How does a nanobody hold on to a surface where oily and charged groups sit side by side? This site, on an HTH OST-type domain-containing protein from Rodentibacter trehalosifermentans, mixed phenylalanine rings in helices and a strand with loops bearing acids, bases and amides. A binder had to cover the rings without stranding the polar groups.

The target sequence: MKKNDDIESNINYDEIKKAFEKVEKNGTALLSTFAESLNRIGFQYKSHGYKRFFDFCNDLEGYEIISHDDDQTFSIKPQN

The starting nanobody: QVQLQESGGGLVQAGGSLRLSCAASGSDLGIIRWDWDRQAPGKQRELVATINILGRINYADSVKGRFTISRDNAKNTVYLQMNSLKPEDTAVYYCNAKEFLYGGTWDDYWGQGTQVTVSS

In silico complex, binder last:
Amino acid sequence: MKKNDDIESNINYDEIKKAFEKVEKNGTALLSTFAESLNRIGFQYKSHGYKRFFDFCNDLEGYEIISHDDDQTFSIKPQN
Amino acid sequence: QVQLQESGGGLVQAGGSLRLSCAASGSDLGIIRWDWDRQAPGKQRELVATINILGRINYADSVKGRFTISRDNAKNTVYLQMNSLKPEDTAVYYCNAKEFLYGGTWDDYWGQGTQVTVSS
């Protein structure tokens, strides 16, 4: 897959997908667990120009963020 | 470390209005939720209002329709507009911010509180 096809310059979406797949359950991952998975592979969202991890996740093409009932727990899942 | 600074408290007559502000110091903050709590003398601290990073808002039943929480993401600031104030709203109001840390944990920060006194 060519890097030129990524929406966000320099983002490796195969790396994102791998990190998501390591921690997802039934197609959804806790944002905290996704962050841990990305961190373990050395992914640094700040190197892509984001100041906050949540903004990076909110901009990921093909993914959406879900707020849980406690308003402080979040999950991420692929968009269909 | 994040520091929260509240302002806007004071003395107001019943039926009046106040606007509280709470600003978080720092850059690159990952604040995912803001709360306003209050504690009246001799009472337990109670949650008044919440707003999270996706814009979901909840209020305590006692303030619904009278209080409005809002935020300014660019200024790392949360507000509480308090209308139709009643003597039972007299309390110290505290802001709270919950920051998501990369690595999967989060931190909880509290302000020092601001006094709101509503006279009858």

Numbering runs sequentially along each chain, without an antibody scheme. All structures here were modeled, so every effect on binding should be taken as a prediction. Each variant was built from, and compared with, the best design so far, which I'll call the incumbent.

## Variant 1: CDR1 and CDR2

We began with L29→Y + R33→H + R56→Q. The binder's L29 grazed target R52, and its R33 hydrogen-bonded to target D70 and Q72. Its R56 hydrogen-bonded to target S67 and H68 and formed a salt bridge with D71.

The combination was predicted to be unfavorable for binding, and the model could not place the variant reliably. Losing both arginines' polar contacts may have hurt, but no edit was tested alone.

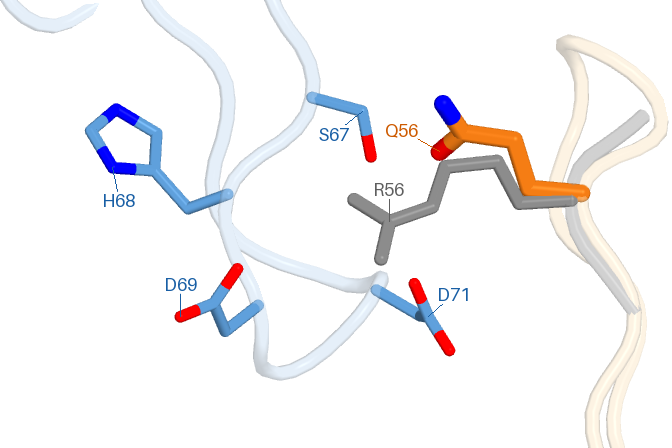
R56→Q overlaid on the incumbent's pose near target S67, H68 and D71, with the old side chain gray, the new one orange and the target blue. Here and below, any dashes link polar atoms that lie close in one sampled model; the discussion ignores those that don't recur across predictions.

## Variant 2: CDR2 and CDR3

Next came I53→L + K98→G + G103→S. The binder's I53 lay against target F54 and F74, its K98 rested on target Q72, and G103 had no lasting contact.

With these edits, the binder was expected to bind less tightly. Its position became uncertain, leaving no contacts to tell us which edit mattered.

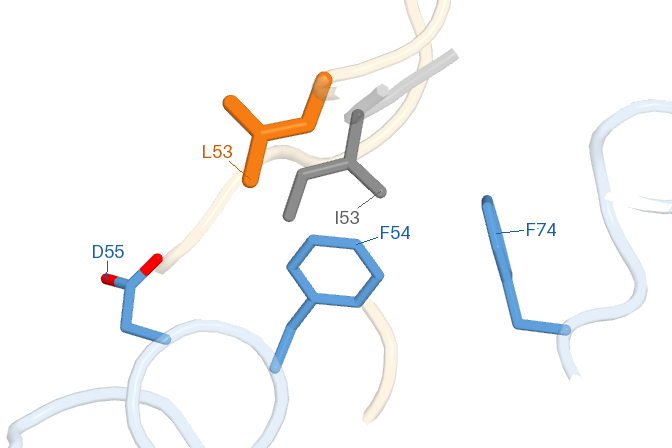
I53→L beside target F54, D55 and F74.

## Variant 3: Arginine at 30

G30→R put a long, positive side chain on a CDR1 glycine that just brushed target R52.

By the model's reckoning, this variant was a weaker binder than the incumbent, with no dependable binding mode. Plausibly, the arginine was crowded or repelled by the target's K51 and R52.

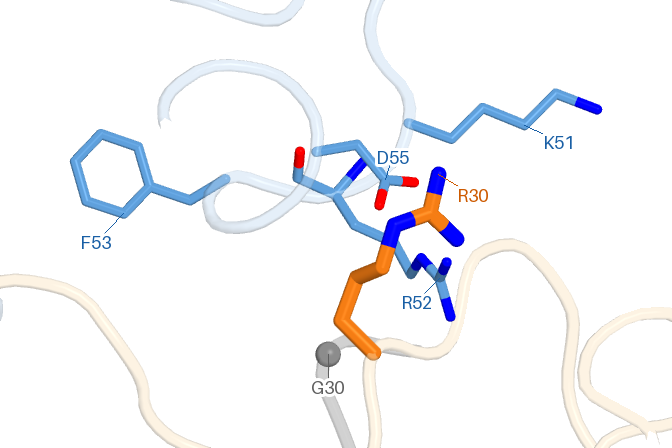
G30→R overlaid on the incumbent's pose near target K51, R52 and F53.

## Variant 4: Serine at 30

G30→S gave that same glycine, at the edge of target R52, a small hydroxyl side chain.

The edit had a roughly neutral influence on predicted binding, so the incumbent stayed. The serine hydrogen-bonded to the backbone of target F53. There was evidently room for it, though the bond may only have repaid the cost of shedding water.

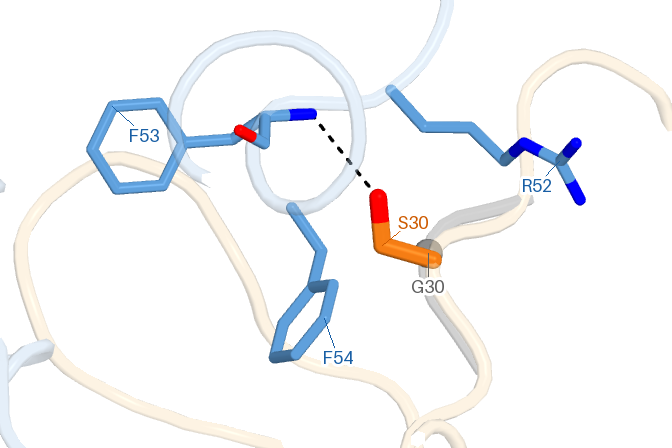
G30→S beside target R52, F53 and F54.

## Variant 5: All three loops

Now consider R33→W + L54→V + F100→L. The binder's R33 bonded to target D70 and Q72, its L54 touched target F54, S67 and F74, and its F100 covered target L31, S32, A35 and F53.

So edited, the binder was predicted to bind far more strongly, and it became the incumbent. W33 lay against target D71 and Q72, V54 kept target F54 and F74, and L100 kept target L31 and S32. The binder's N52 lost its hydrogen bond to target S67 and its packing against D71 and F74. Perhaps a broad ring and two smaller side chains seated the loops better, but the credit belongs to the trio.

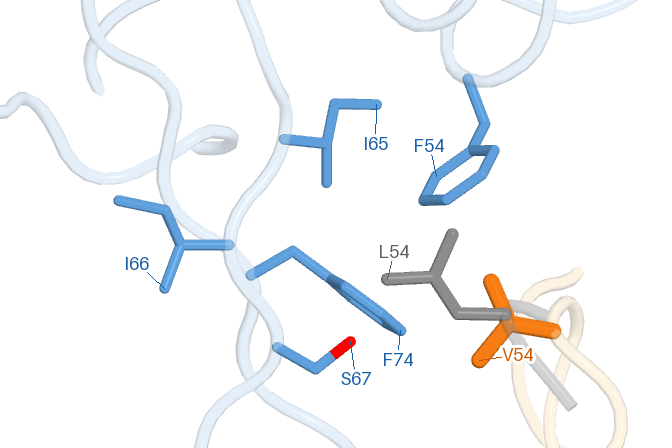
L54→V beside target F54, S67 and F74.

## Variant 6: Aspartate at 103

G103→D added an acid to CDR3, where the glycine now skimmed target E36 and N39.

The edit was predicted to be strongly unfavorable for binding, and no trustworthy complex emerged. Repulsion from target E36 could explain that, as could a loop that needed glycine's flexibility.

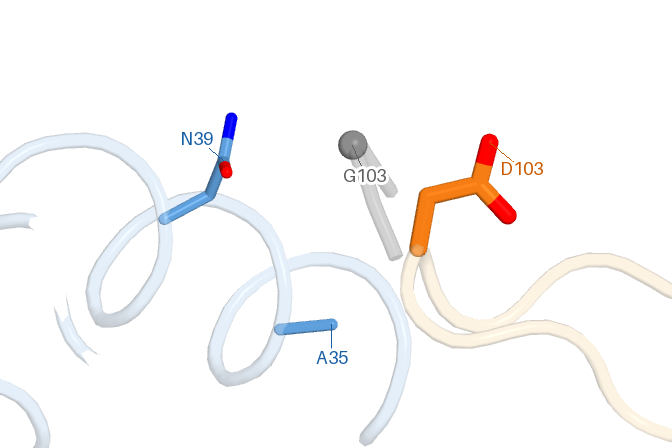
G103→D beside target A35 and N39.

## Variant 7: Proline at 102

Y102→P replaced a CDR3 tyrosine that nestled among target A35, L38, N39, Y45 and F53 and hydrogen-bonded to the backbone of F43.

With proline, the binder was expected to bind much less tightly, and the model found no convincing placement. Proline could supply neither the aromatic face nor the hydroxyl, and it may also have bent the loop.

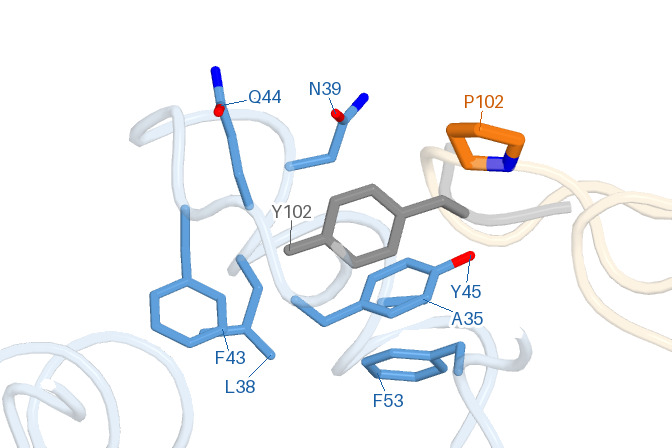
Y102→P overlaid on the incumbent's pose near target A35, N39, F43, Y45 and F53.

## Variant 8: Glutamine at 33

W33→Q exchanged the CDR1 ring lying against target D71 and Q72 for a flexible amide.

The model reckoned this a far weaker binder than the incumbent and could not settle on its position. Although those target residues were polar, they seemed better served by a broad, rigid surface than by glutamine's capacity for hydrogen bonds.

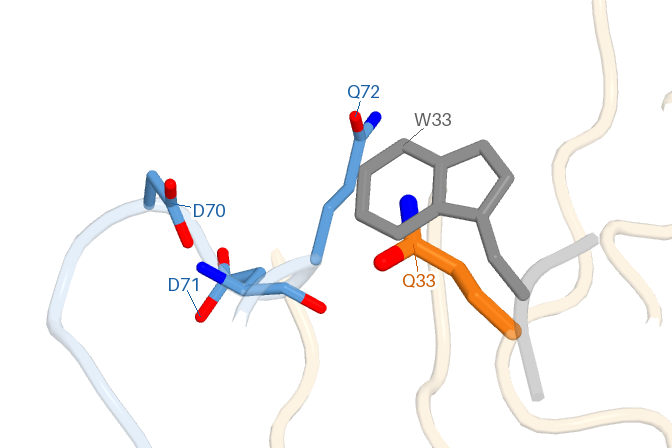
W33→Q beside target D70, D71 and Q72.

## Variant 9: Arginine at 32

I32→R brought a charge to a CDR1 position that leaned on target F74.

This edit heavily disfavored binding in the model, and the arrangement of the complex was unclear. A long, charged side chain probably fitted poorly where a compact hydrocarbon had met the ring.

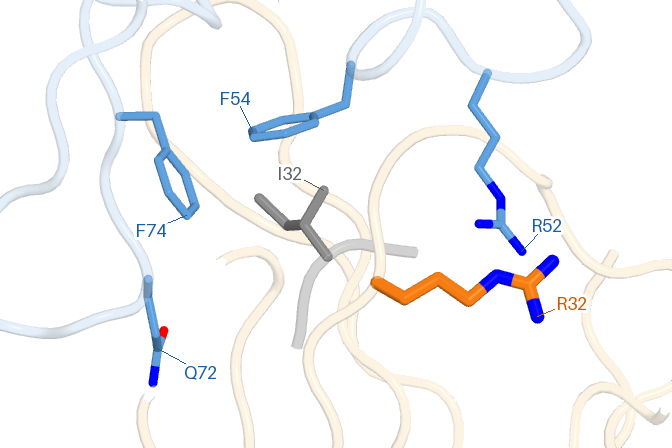
I32→R overlaid on the incumbent's pose near target F54, Q72 and F74.

## Variant 10: Lysine at 52

N52→K lengthened a CDR2 residue that hydrogen-bonded to the backbone of target D71.

With lysine there, the binder was predicted to bind much less strongly and had no well-defined placement. You might expect a nearby acid to welcome lysine, but the backbone bond probably called for asparagine's short reach.

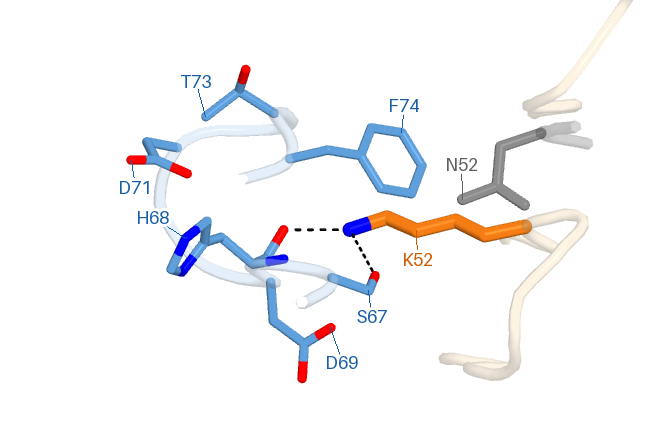
N52→K beside target S67, D71 and F74.

## Variant 11: Valine at 32

I32→V trimmed one carbon from the binder's isoleucine against target F74.

The edit was unfavorable for predicted binding. The valine still touched target F74, and the binder's N52 regained contact with that ring, so the contacts did not explain the decline. Together with the arginine result, it suggested that both size and hydrophobicity mattered here.

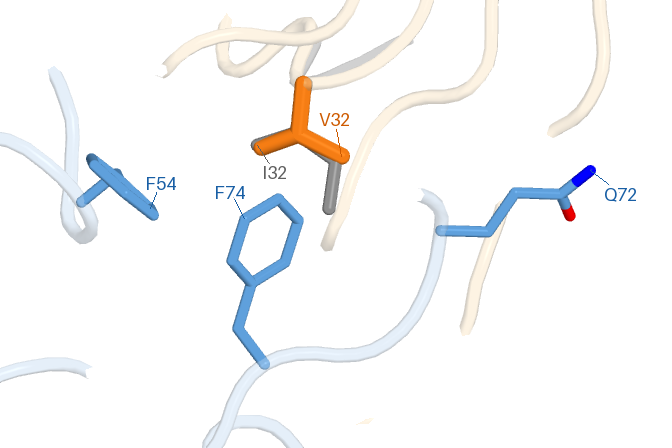
I32→V beside target F54, Q72 and F74.

## Variant 12: Aspartate at 30

G30→D placed an acid on the CDR1 glycine, which in this incumbent had no persistent target contact.

With aspartate, the binder was expected to bind far more tightly, and the edit was carried forward. D30 pressed against target R52 and F53 and hydrogen-bonded to the backbones of F53 and F54. The binder's framework N73 also gained a backbone hydrogen bond to target R52.

Backbone amides at the start of a helix suit a short, negative acceptor, and the basic residues nearby may have helped. That reading also fitted the neutral serine and unfavorable arginine, although both were tried on the starting design.

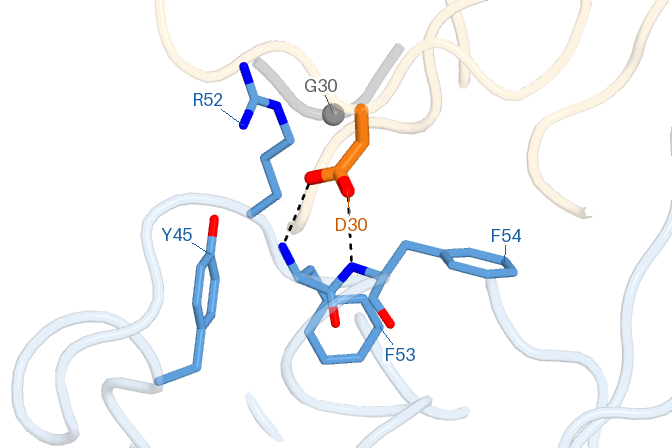
G30→D beside target R52, F53 and F54.

## Variant 13: Position 102 revisited

Y102→P was then applied to the new incumbent, whose tyrosine still met target A35, L38, N39, Y45 and F53 and the F43 backbone.

By the model's reckoning, this was a much weaker binder, again without a credible placement. The added grip in CDR1 apparently could not make up for losing the tyrosine.

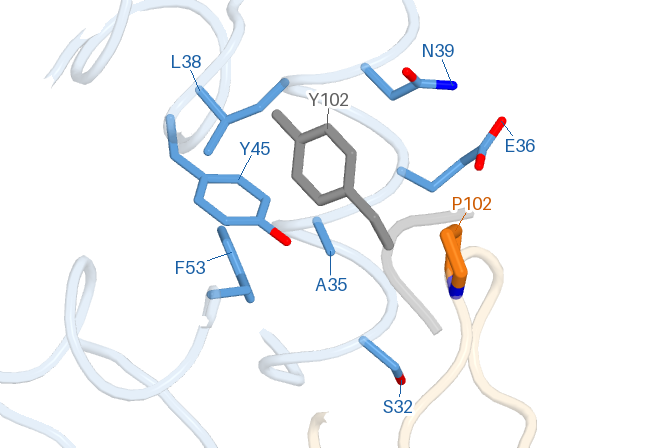
Y102→P beside target A35, L38, N39, Y45 and F53.

## Variant 14: Positions 52, 53 and 98

Next was N52→R + I53→L + K98→G. The binder's N52 bonded to the target's D71 backbone and touched F74. Its I53 met target F54 and F74, and its K98 now hydrogen-bonded to target Q72 as well as resting on it.

These edits strongly disfavored predicted binding and left the complex unresolved. The arginine echoed the earlier lysine at 52, but the other two edits had also featured in a weaker variant, so none could be singled out.

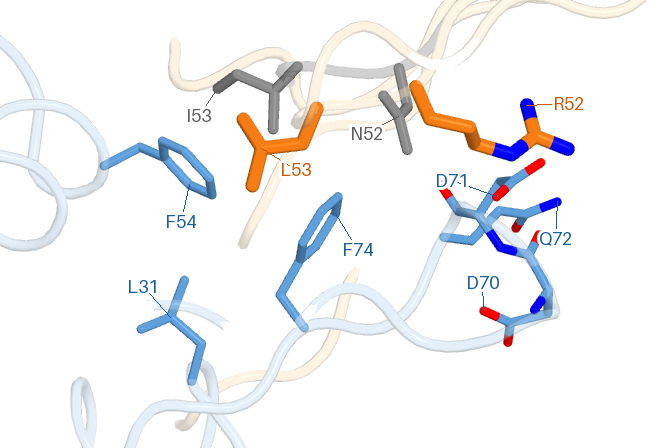
N52→R + I53→L overlaid on the incumbent's pose near target F54, D71, Q72 and F74.

## Variant 15: Glutamine at 106

W106→Q replaced a bulky CDR3 ring that made only glancing contact with target S32.

Edited this way, the binder was predicted to bind more strongly, and it became the incumbent. Q106 only brushed target S32 and Q72, so contacts offered little explanation. A smaller, polar residue may simply have suited the rim of the interface.

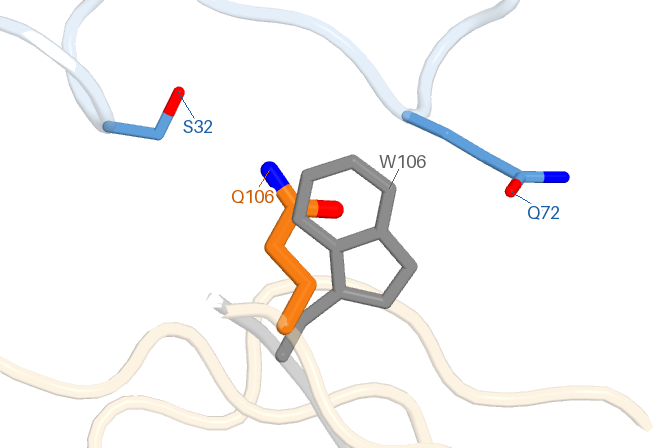
W106→Q beside target S32 and Q72.

## Variant 16: Tryptophan at 102

Y102→W enlarged the binder's ring among target A35, L38, N39, Y45 and F53, removing the hydroxyl within reach of the F43 backbone.

The edit was predicted to be highly unfavorable for binding. Tryptophan touched the same neighbors but hydrogen-bonded to target N39 instead of F43. Taken with proline, this suggested that tyrosine's shape and backbone bond counted for more than bulk.

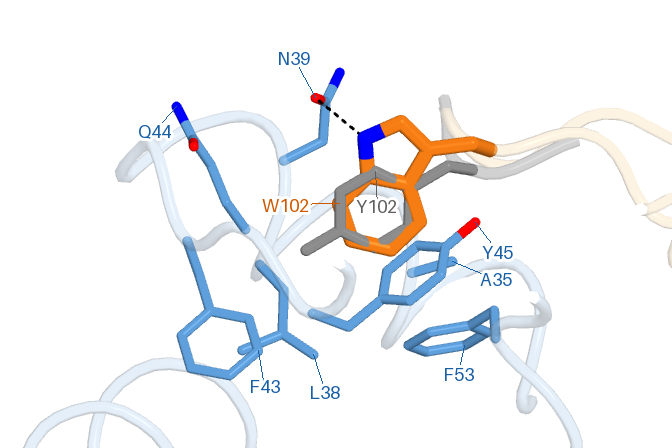
Y102→W beside target L38, N39, F43, Y45 and F53.

## What the target asked for

The best design was variant 15, carrying G30→D + R33→W + L54→V + F100→L + W106→Q. Its interface was modeled with confidence, and it was predicted to bind far better than the start.

Its sequence: QVQLQESGGGLVQAGGSLRLSCAASGSDLDIIWWDWDRQAPGKQRELVATINIVGRINYADSVKGRFTISRDNAKNTVYLQMNSLKPEDTAVYYCNAKELLYGGTQDDYWGQGTQVTVSS

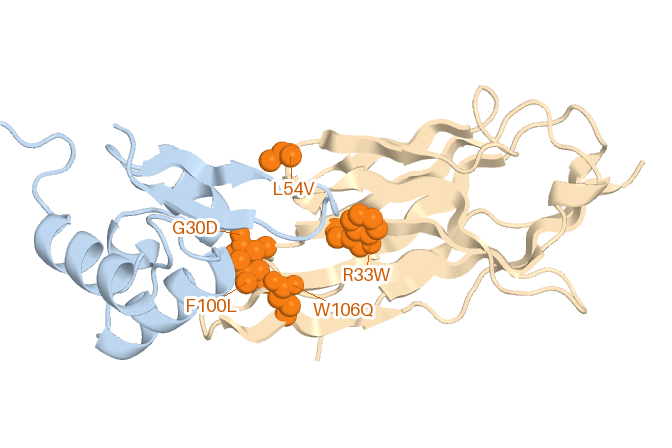
The final complex, with the target pale blue, the binder pale orange and the side chains that differ from the start as orange spheres.

The predictions favored three main features on the binder. These were aspartate at 30 against the backbone of target F53 and F54, tryptophan at 33 across target D71 and Q72, and tyrosine at 102 reaching the target's F43 backbone.

Around them, the binder's I53 and V54 covered target F54 and F74, and its L100 met target L31 and S32. Its N52, R56 and N58 supplied polar partners for target D71, while K98 rested on Q72. Of these, only N52 was edited alone. The model also preferred isoleucine at binder position 32, though it made no steady contact in the final complex, and glutamine over tryptophan at 106.

What did the predictions advise against? On the binder, long positive side chains at 30, 32 or 52, glutamine at 33, aspartate at 103, and proline or tryptophan at 102. They favored a short acid where the target offered backbone amides, and closely fitted rings and hydrocarbons where it offered a surface to cover.